Antibody Fv variants against the exodeoxyribonuclease 7 small subunit

The chemical problem here is a helical surface that mixes hydrophobic and charged side chains. A binder has to cover leucines, isoleucines and a tyrosine without leaving nearby glutamates and an arginine buried and unpaired. The target is the small subunit of bacterial exodeoxyribonuclease 7. All structures and outcomes below are computed, and none has been measured.

Target sequence: MAESDANADIASMSFEQALQELEKIVESLEQGNVELEKSIGYYERGEKLRDHCQKLLGAAEAKVEKIRLNADGKPAGTEPLDPE

Starting Fv: VH: EVQLVESGGGLVQPGGSLRLSCAASGFNFSVSYMNWVRQAPGKGLEWVGEIEVPARSYTTHYAESVKGRFTISRDDSKNSLYLQMNSLKTEDTAVYYCARKLPLWMPLSSNPNYEDPWGQGTTVTVSS VL: DIVMTQTPLSLSVTPGQPASISCKSSQSLVYFQGINLLNWVLQKPGQSPQRLIYEASNRDSGVPDRFSGSGSGTDFTLKISRVEAEDVGVYYCMQSLSLLTFGQGTKLEIK

Predicted structure:
Amino acid sequence: MAESDANADIASMSFEQALQELEKIVESLEQGNVELEKSIGYYERGEKLRDHCQKLLGAAEAKVEKIRLNADGKPAGTEPLDPE
Amino acid sequence: EVQLVESGGGLVQPGGSLRLSCAASGFNFSVSYMNWVRQAPGKGLEWVGEIEVPARSYTTHYAESVKGRFTISRDDSKNSLYLQMNSLKTEDTAVYYCARKLPLWMPLSSNPNYEDPWGQGTTVTVSS
Amino acid sequence: DIVMTQTPLSLSVTPGQPASISCKSSQSLVYFQGINLLNWVLQKPGQSPQRLIYEASNRDSGVPDRFSGSGSGTDFTLKISRVEAEDVGVYYCMQSLSLLTFGQGTKLEIK
Repeated sequence: MAESDANADIASMSFEQALQELEKIVESLEQGNVELEKSIGYYERGEKLRDHCQKLLGAAEAKVEKIRLNADGKPAGTEPLDPE
Repeated sequence: EVQLVESGGGLVQPGGSLRLSCAASGFNFSVSYMNWVRQAPGKGLEWVGEIEVPARSYTTHYAESVKGRFTISRDDSKNSLYLQMNSLKTEDTAVYYCARKLPLWMPLSSNPNYEDPWGQGTTVTVSS
Repeated sequence: DIVMTQTPLSLSVTPGQPASISCKSSQSLVYFQGINLLNWVLQKPGQSPQRLIYEASNRDSGVPDRFSGSGSGTDFTLKISRVEAEDVGVYYCMQSLSLLTFGQGTKLEIK
């Protein structure tokens, strides 16, 4: 079916699944013979996969921050475990 | 092999027009942001403008010094970038280069043989 | 726009001596996975620019190991451990995180 519908599946992907597919998208786009319409579709999917990876990474950082707070019994301040 | 070849430069009078071309090969042009960069004689490198990819609706951005006079376009079926220069001034005299910029989510460090050459440029002289 | 500031703007070096060029950006250049989108470009006399360093510290193919890039965030340095005659030219830092911007250039001359 239309490949634009495949982007709806991204929201349910794990970080590993999204990252693995993002790597395949990058590999496909690096081949110089991808036709324009497919390149547009791959680009759009790549952006969404990257956004999903970033969202999941932010959620993981929040969970680690909460664990650190609970272990200390006090707020850990503004210093997350993963700098920048 | 990645190649960028600029052409279309020449001598033109102030107020005139000129169209530059950049032929691209060796990479997927349709996912590459494309830029024009110029260098006036004896001066540093100056960004002129950028055109985004088809997936981002070919959005363009320009340096203030050329806004309203220069137009960037691209033809992805020909792997070509263009710069239409109108109302040329003597201060537009420069060597013009095209340059690519990959999407930020396609990092370069995983590709140790990544090529990003500069072309030879094309010279525009605006003089009476 | 991200402003790139280079120092010094001119550098005169005796062959065999080290050289160091600073580049500061008005905003952090760190992106996804900690990558710094900072390049160093050399333009030798009469030639087109050529990239020396990408992602702040990675030497391009064919660039001698006497060139090294370092730094992160907003502060970056290009070092030449032992300047040679062929190193003469103008060095630019350039960021690619946003719309491309360049430092003013550092002209390297031999004494």

HC and LC mark the binder's heavy and light chains, each numbered sequentially rather than by an antibody scheme. Each variant is made from, and compared with, the incumbent, meaning the best design so far.

1. LC p.Val30Ala is predicted to be harmless. Neither valine nor alanine at this CDR-L1 position keeps a consistent contact with the target, so shortening the side chain probably removes nothing the interface uses. The starting design remains the incumbent.

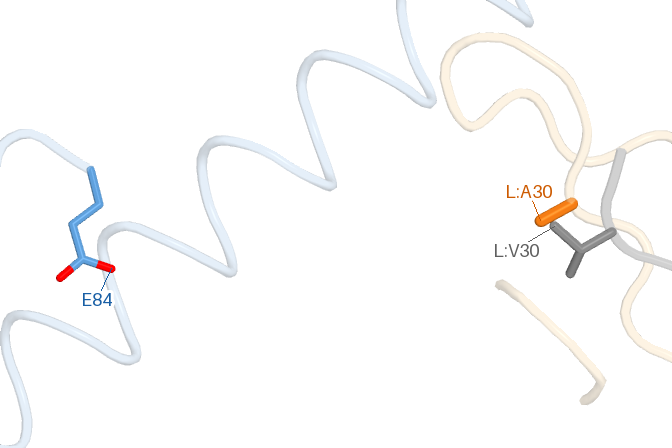
LC p.Val30Ala with target Glu84, showing the old side chain in gray, the new one in orange and the target in blue. The close-ups each come from a single predicted structure, whose polar contacts are dashed; a bond that most other predictions lack is treated as absent in the text.

2. With HC p.Pro54Ala, computed binding goes down sharply. The CDR-H2 proline rests against target Leu36 and Ile40, whereas the alanine variant cannot be placed reliably. The ring may supply both hydrophobic surface and a fixed turn in the loop, and it is retained.

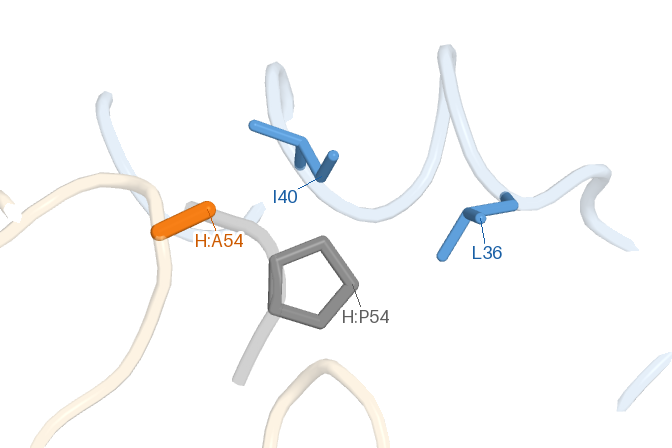
HC p.Pro54Ala with target Leu36 and Ile40.

3. HC p.Val53Pro is predicted to be helpful and joins the incumbent. Both residues lie against target Tyr43. Elsewhere, LC Phe32 gains contact with target Leu57, while HC Ser30 loses its hydrogen bond to target Ser39 and HC Asp76 leaves target Leu36. A second consecutive proline may stiffen CDR-H2 in a shape that seats the Fv better.

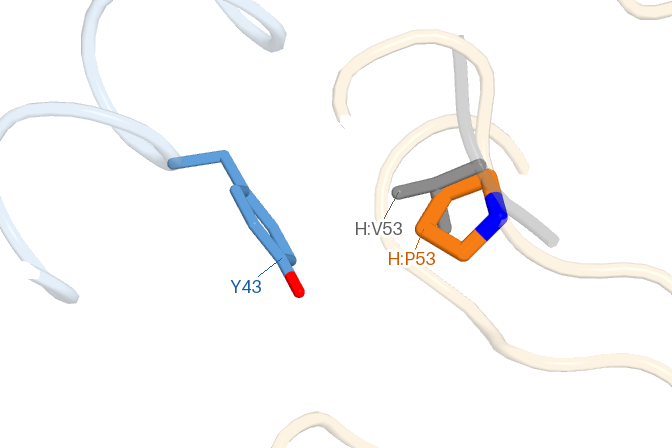
HC p.Val53Pro with target Tyr43.

4. HC p.Tyr33Asn leaves predicted affinity about level. The CDR-H1 tyrosine lies against target Tyr43 and hydrogen-bonds to it, while asparagine makes no lasting contact. The contacts do not explain why this loss is tolerated. The incumbent keeps its tyrosine.

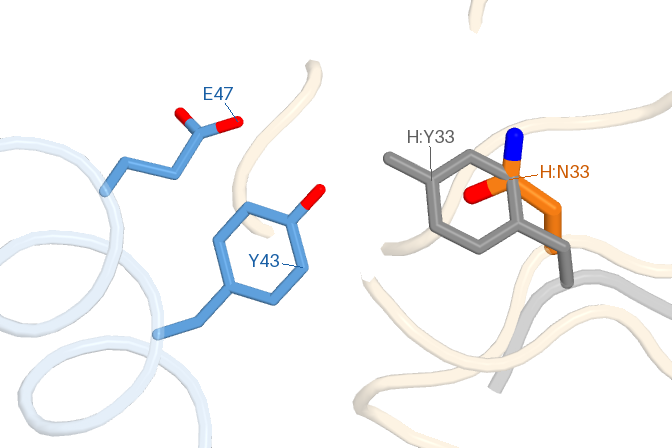
HC p.Tyr33Asn with target Tyr43 and Glu47.

5. For HC p.Arg56Val, predicted affinity is lower. In the incumbent, this CDR-H2 arginine touches target Tyr43 and forms a salt bridge with target Glu47. Valine keeps only the tyrosine contact, and HC Pro54 also comes away from target Leu36. Lost charge and shorter reach could both contribute, and arginine stays.

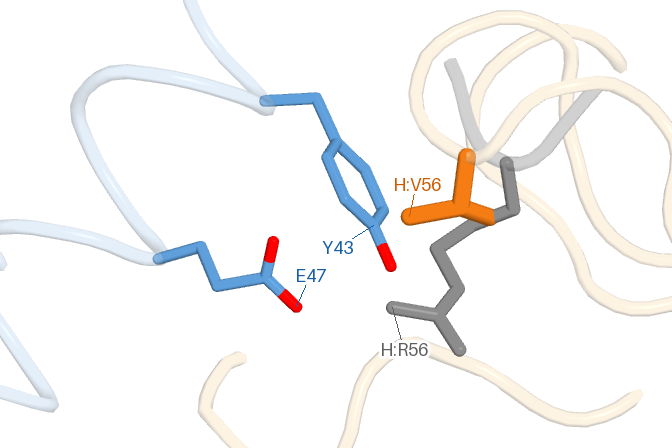
HC p.Arg56Val with target Tyr43 and Glu47.

6. With HC p.Asn28Ser, computed binding goes up, giving a new incumbent. The CDR-H1 asparagine hydrogen-bonds to target Ser39 and the backbone of target Leu29. Serine keeps the backbone bond and also nestles against that leucine. HC Leu108 now reaches target Leu22 and Arg50, although the HC Arg56 salt bridge, the HC Trp105 contact with target Val26 and the LC Tyr31 hydrogen bond to target Arg50 disappear. The smaller residue plausibly lets the loops settle into a better overall fit.

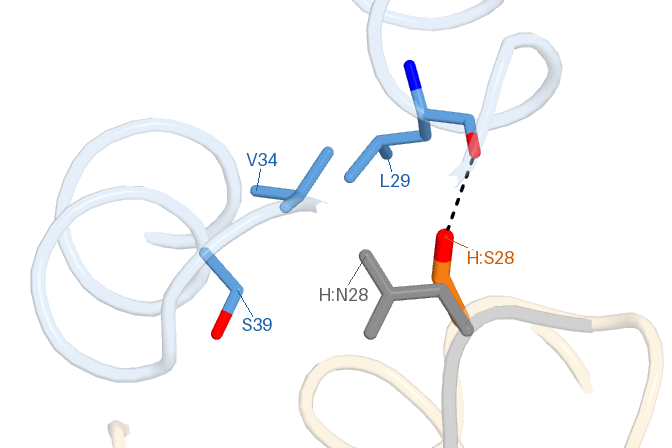
HC p.Asn28Ser with target Leu29, Val34 and Ser39.

7. HC p.Tyr33Asn, now on the HC Ser28 background, is predicted to be harmful and is dropped. Asparagine only grazes target Tyr43, giving up the tyrosine's hydrogen bond and packing. HC Trp105 regains target Val26, but HC Leu108 loses target Leu22 and Arg50. The same mutation is neutral in variant 4, which suggests that the newer arrangement depends more on this ring. Tolerance in one background need not carry over to another.

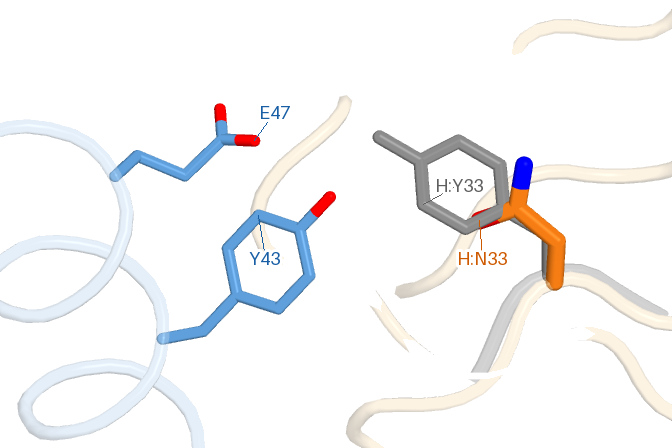
HC p.Tyr33Asn with target Tyr43 and Glu47.

8. HC p.Arg56Leu gives much lower predicted affinity. Arginine lies against target Tyr43, and the leucine variant has no dependable modelled complex. This incumbent already lacks the salt bridge to target Glu47, so that bond cannot be the whole explanation. Together with valine, the result suggests that a branched hydrophobe is a poor substitute for a long, flexible chain with a charged tip.

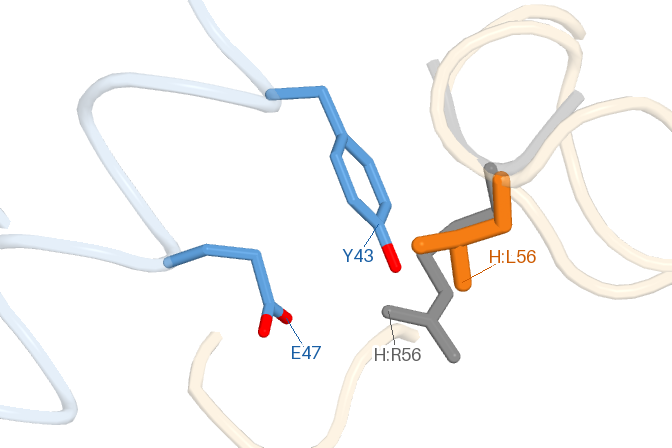
HC p.Arg56Leu with target Tyr43 and Glu47.

9. HC p.Pro103Trp is predicted to be very harmful. The CDR-H3 proline sits on target Tyr43, whereas tryptophan lies against target Val26 and Leu29. The HC Arg56 salt bridge and LC Tyr31 hydrogen bond return, and LC Phe32 reaches target Leu19. However, HC Trp105 loses target Leu29, and HC Leu108 loses target Leu22 and Arg50. Replacing the proline probably reshapes the loop at a cost the new contacts cannot repay.

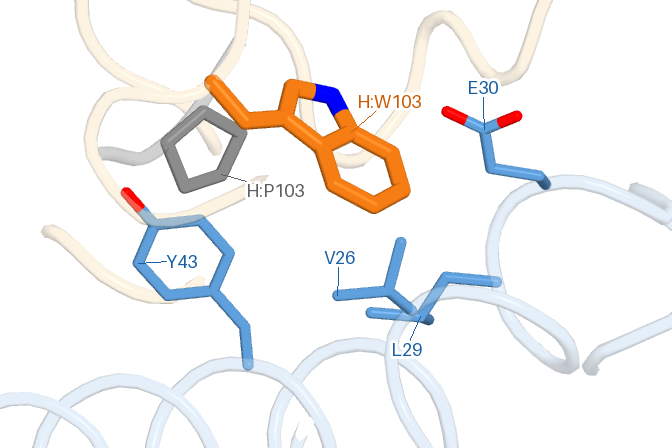
HC p.Pro103Trp with target Val26, Leu29, Glu30 and Tyr43.

10. With LC p.Phe32Thr, computed binding goes down steeply. The CDR-L1 phenylalanine covers target Cys53, Gln54 and Leu57, and with threonine the model finds no trustworthy binding arrangement. A short, polar side chain probably cannot span this stretch of helix as the ring does.

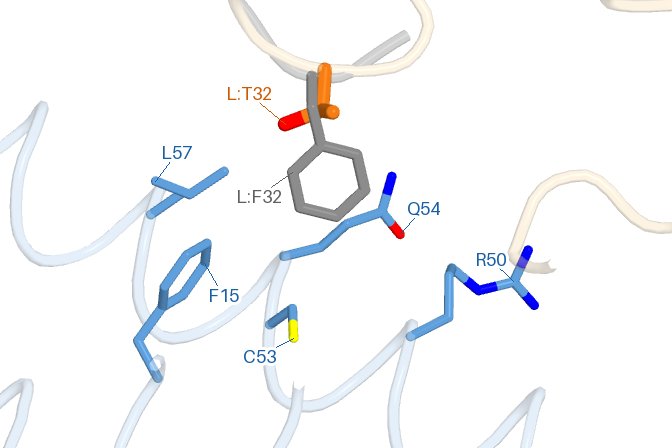
LC p.Phe32Thr laid onto the earlier design's pose, with target Phe15, Arg50, Cys53, Gln54 and Leu57.

11. Predicted affinity is far lower for HC p.Trp105Leu. This CDR-H3 tryptophan bridges target Leu22, Ile25 and Leu29 on one side and target Tyr43, Gly46, Glu47 and Arg50 on the other. The leucine variant yields no reliable placement. Glycine has no side chain, so it likely leaves a hollow that the broad indole fills and leucine cannot.

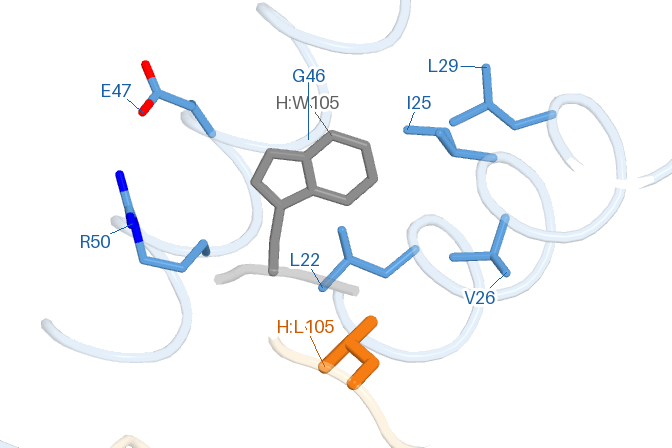
HC p.Trp105Leu laid onto the earlier design's pose, with target residues including Leu22, Ile25, Gly46 and Arg50.

12. HC p.Pro107Leu is predicted to be helpful and is carried forward. Neither residue holds a steady contact with the target. HC Ser30 recovers its hydrogen bond to target Ser39, while HC Ser28 loses its bond to the target Leu29 backbone and HC Trp105 parts from that leucine. These shifts do not clearly explain the gain, which may come from freeing the CDR-H3 backbone.

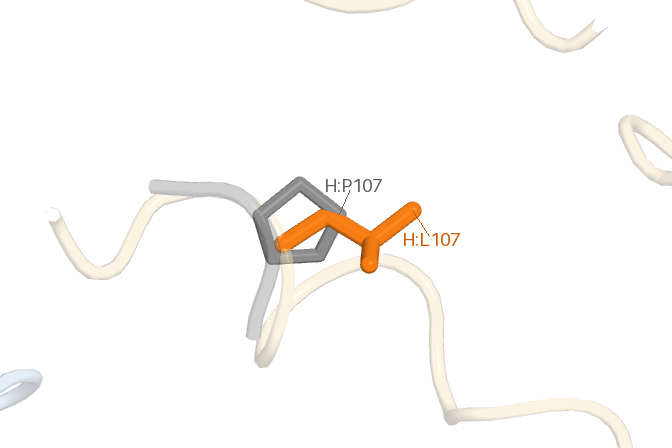
HC p.Pro107Leu, with no target residue close enough to draw.

13. HC p.Trp105His sends computed binding far down. Tryptophan still occupies the site around target Gly46, while the histidine variant's position on the target is too uncertain to interpret. Histidine is aromatic but smaller and more polar, so a flat ring alone appears insufficient.

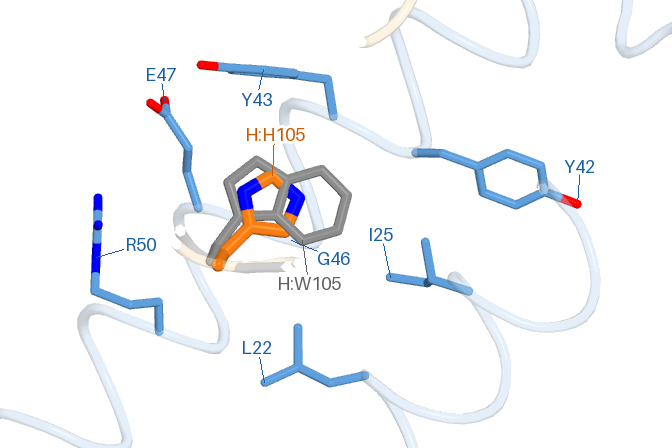
HC p.Trp105His laid onto the earlier design's pose, with target residues including Leu22, Tyr43, Gly46 and Arg50.

14. For HC p.Pro112Tyr, predicted affinity is higher, and the variant becomes the incumbent. Proline and tyrosine both only brush target Val26 and Glu30, but neighboring HC Asn111 gains a hydrogen bond to target Glu23. The benefit is probably indirect, with the altered CDR-H3 presenting a donor to that carboxylate.

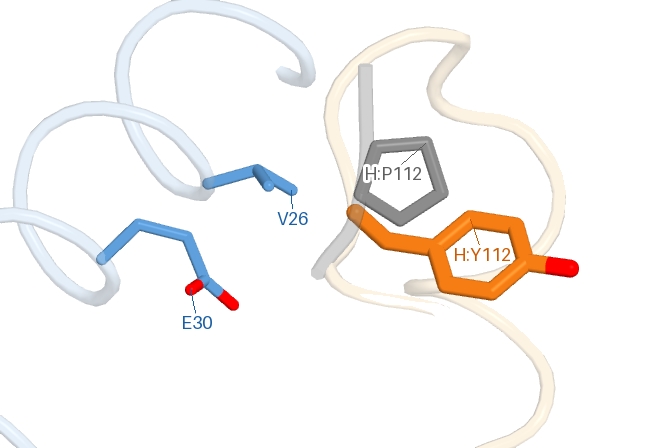
HC p.Pro112Tyr with target Val26 and Glu30.

15. HC p.Ser28Ala is predicted to be harmless, and the incumbent keeps serine. Both residues rest against target Leu29. Serine's hydrogen bond is already absent in this background, so small size seems to matter more than the hydroxyl.

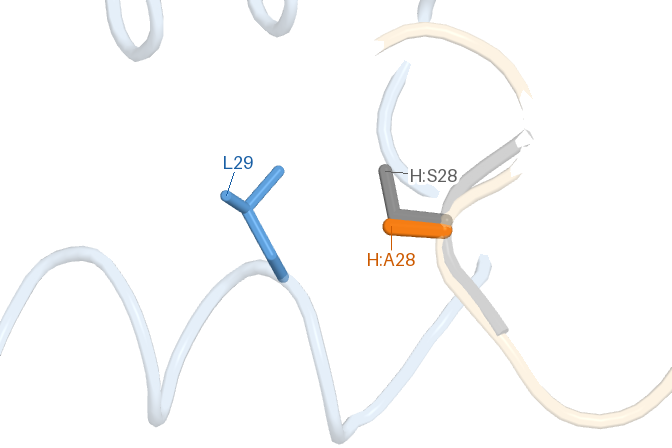
HC p.Ser28Ala with target Leu29.

16. With HC p.Trp105Phe, computed binding goes down. Phenylalanine keeps target Leu22, Tyr43, Gly46 and Glu47 and adds Leu29, but misses Ile25 and Arg50. HC Val31 trades packing against target Tyr43 for a backbone hydrogen bond, HC Ala55 reaches target Ser39, and HC Met106 reaches target Glu30. HC Ser28 and Ser30 lose their contacts with target Leu29 and Ser39, respectively. A nonpolar ring appears to replace the indole only in part, and tryptophan stays.

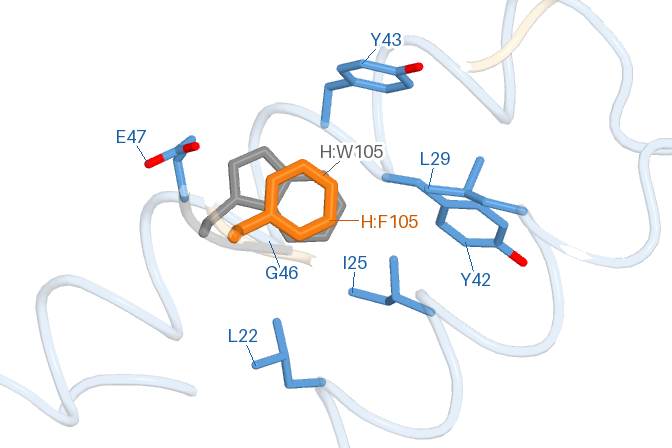
HC p.Trp105Phe with target residues including Leu22, Ile25, Leu29, Tyr43 and Gly46.

17. HC p.Trp105Ser is predicted to be severely harmful. Where tryptophan reaches from target Leu22 across to Arg50, serine gives no credible modelled complex. It presumably leaves the hollow almost empty, consistent with a need for broad hydrophobic surface.

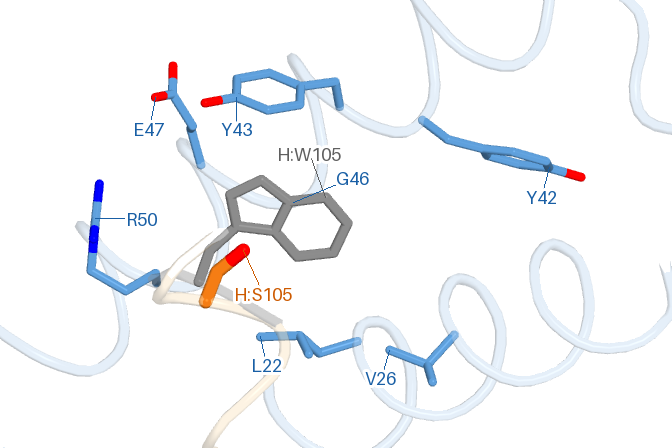
HC p.Trp105Ser laid onto the earlier design's pose, with target residues including Leu22, Tyr43, Gly46 and Arg50.

18. Predicted affinity is much lower with HC p.Pro103Ile. Proline sits against target Tyr43, which isoleucine hardly reaches. Since tryptophan also fares badly here, proline's compact shape or backbone constraint probably counts for more than hydrophobic bulk.

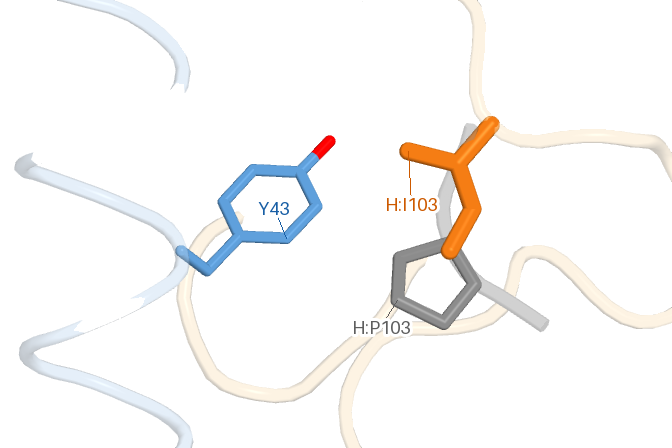
HC p.Pro103Ile with target Tyr43.

The best design overall is variant 14, which carries HC p.Asn28Ser + p.Val53Pro + p.Pro107Leu + p.Pro112Tyr and an unchanged LC. Its predicted affinity is much higher than that of the starting Fv, and its interface is modelled with confidence.

Final Fv: VH: EVQLVESGGGLVQPGGSLRLSCAASGFSFSVSYMNWVRQAPGKGLEWVGEIEPPARSYTTHYAESVKGRFTISRDDSKNSLYLQMNSLKTEDTAVYYCARKLPLWMLLSSNYNYEDPWGQGTTVTVSS VL: DIVMTQTPLSLSVTPGQPASISCKSSQSLVYFQGINLLNWVLQKPGQSPQRLIYEASNRDSGVPDRFSGSGSGTDFTLKISRVEAEDVGVYYCMQSLSLLTFGQGTKLEIK

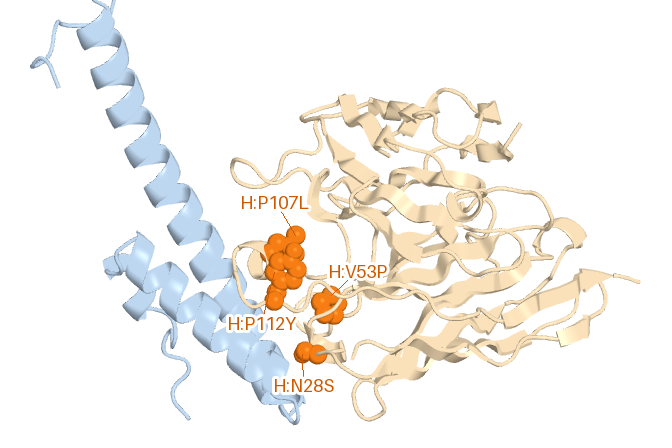
The whole final complex, with the target pale blue, the binder pale orange and side chains that differ from the start as orange spheres.

For this target, the predictions favor a large aromatic anchor, HC Trp105, over target Gly46 and its neighbors. Phenylalanine is the least damaging replacement tried, while leucine, histidine and serine cost far more. They also favor a ring at LC Phe32 against target Phe15, Cys53, Gln54 and Leu57, and HC Pro54 against target Leu36 and Ile40. Around target Tyr43, the preferred set is a hydrogen-bonding aromatic at HC Tyr33, compact rings at HC Pro53 and Pro103, and the long, charged HC Arg56.

At the edges, the predictions favor a small residue at HC position 28, either serine or alanine. In the final model, HC Ser109, Ser110, Asn111 and Asn113 supply hydrogen bonds to the acidic strip of target Glu23, Glu27 and Glu30, though no variant tests them directly. Leucine at HC 107 and tyrosine at HC 112 are preferred to proline despite little or no direct contact, so each proline needs judging in its own setting. The changes to avoid, on these predictions, are shrinking the aromatic contacts, putting a branched hydrophobe at HC 56, and replacing the prolines at HC 54 and 103.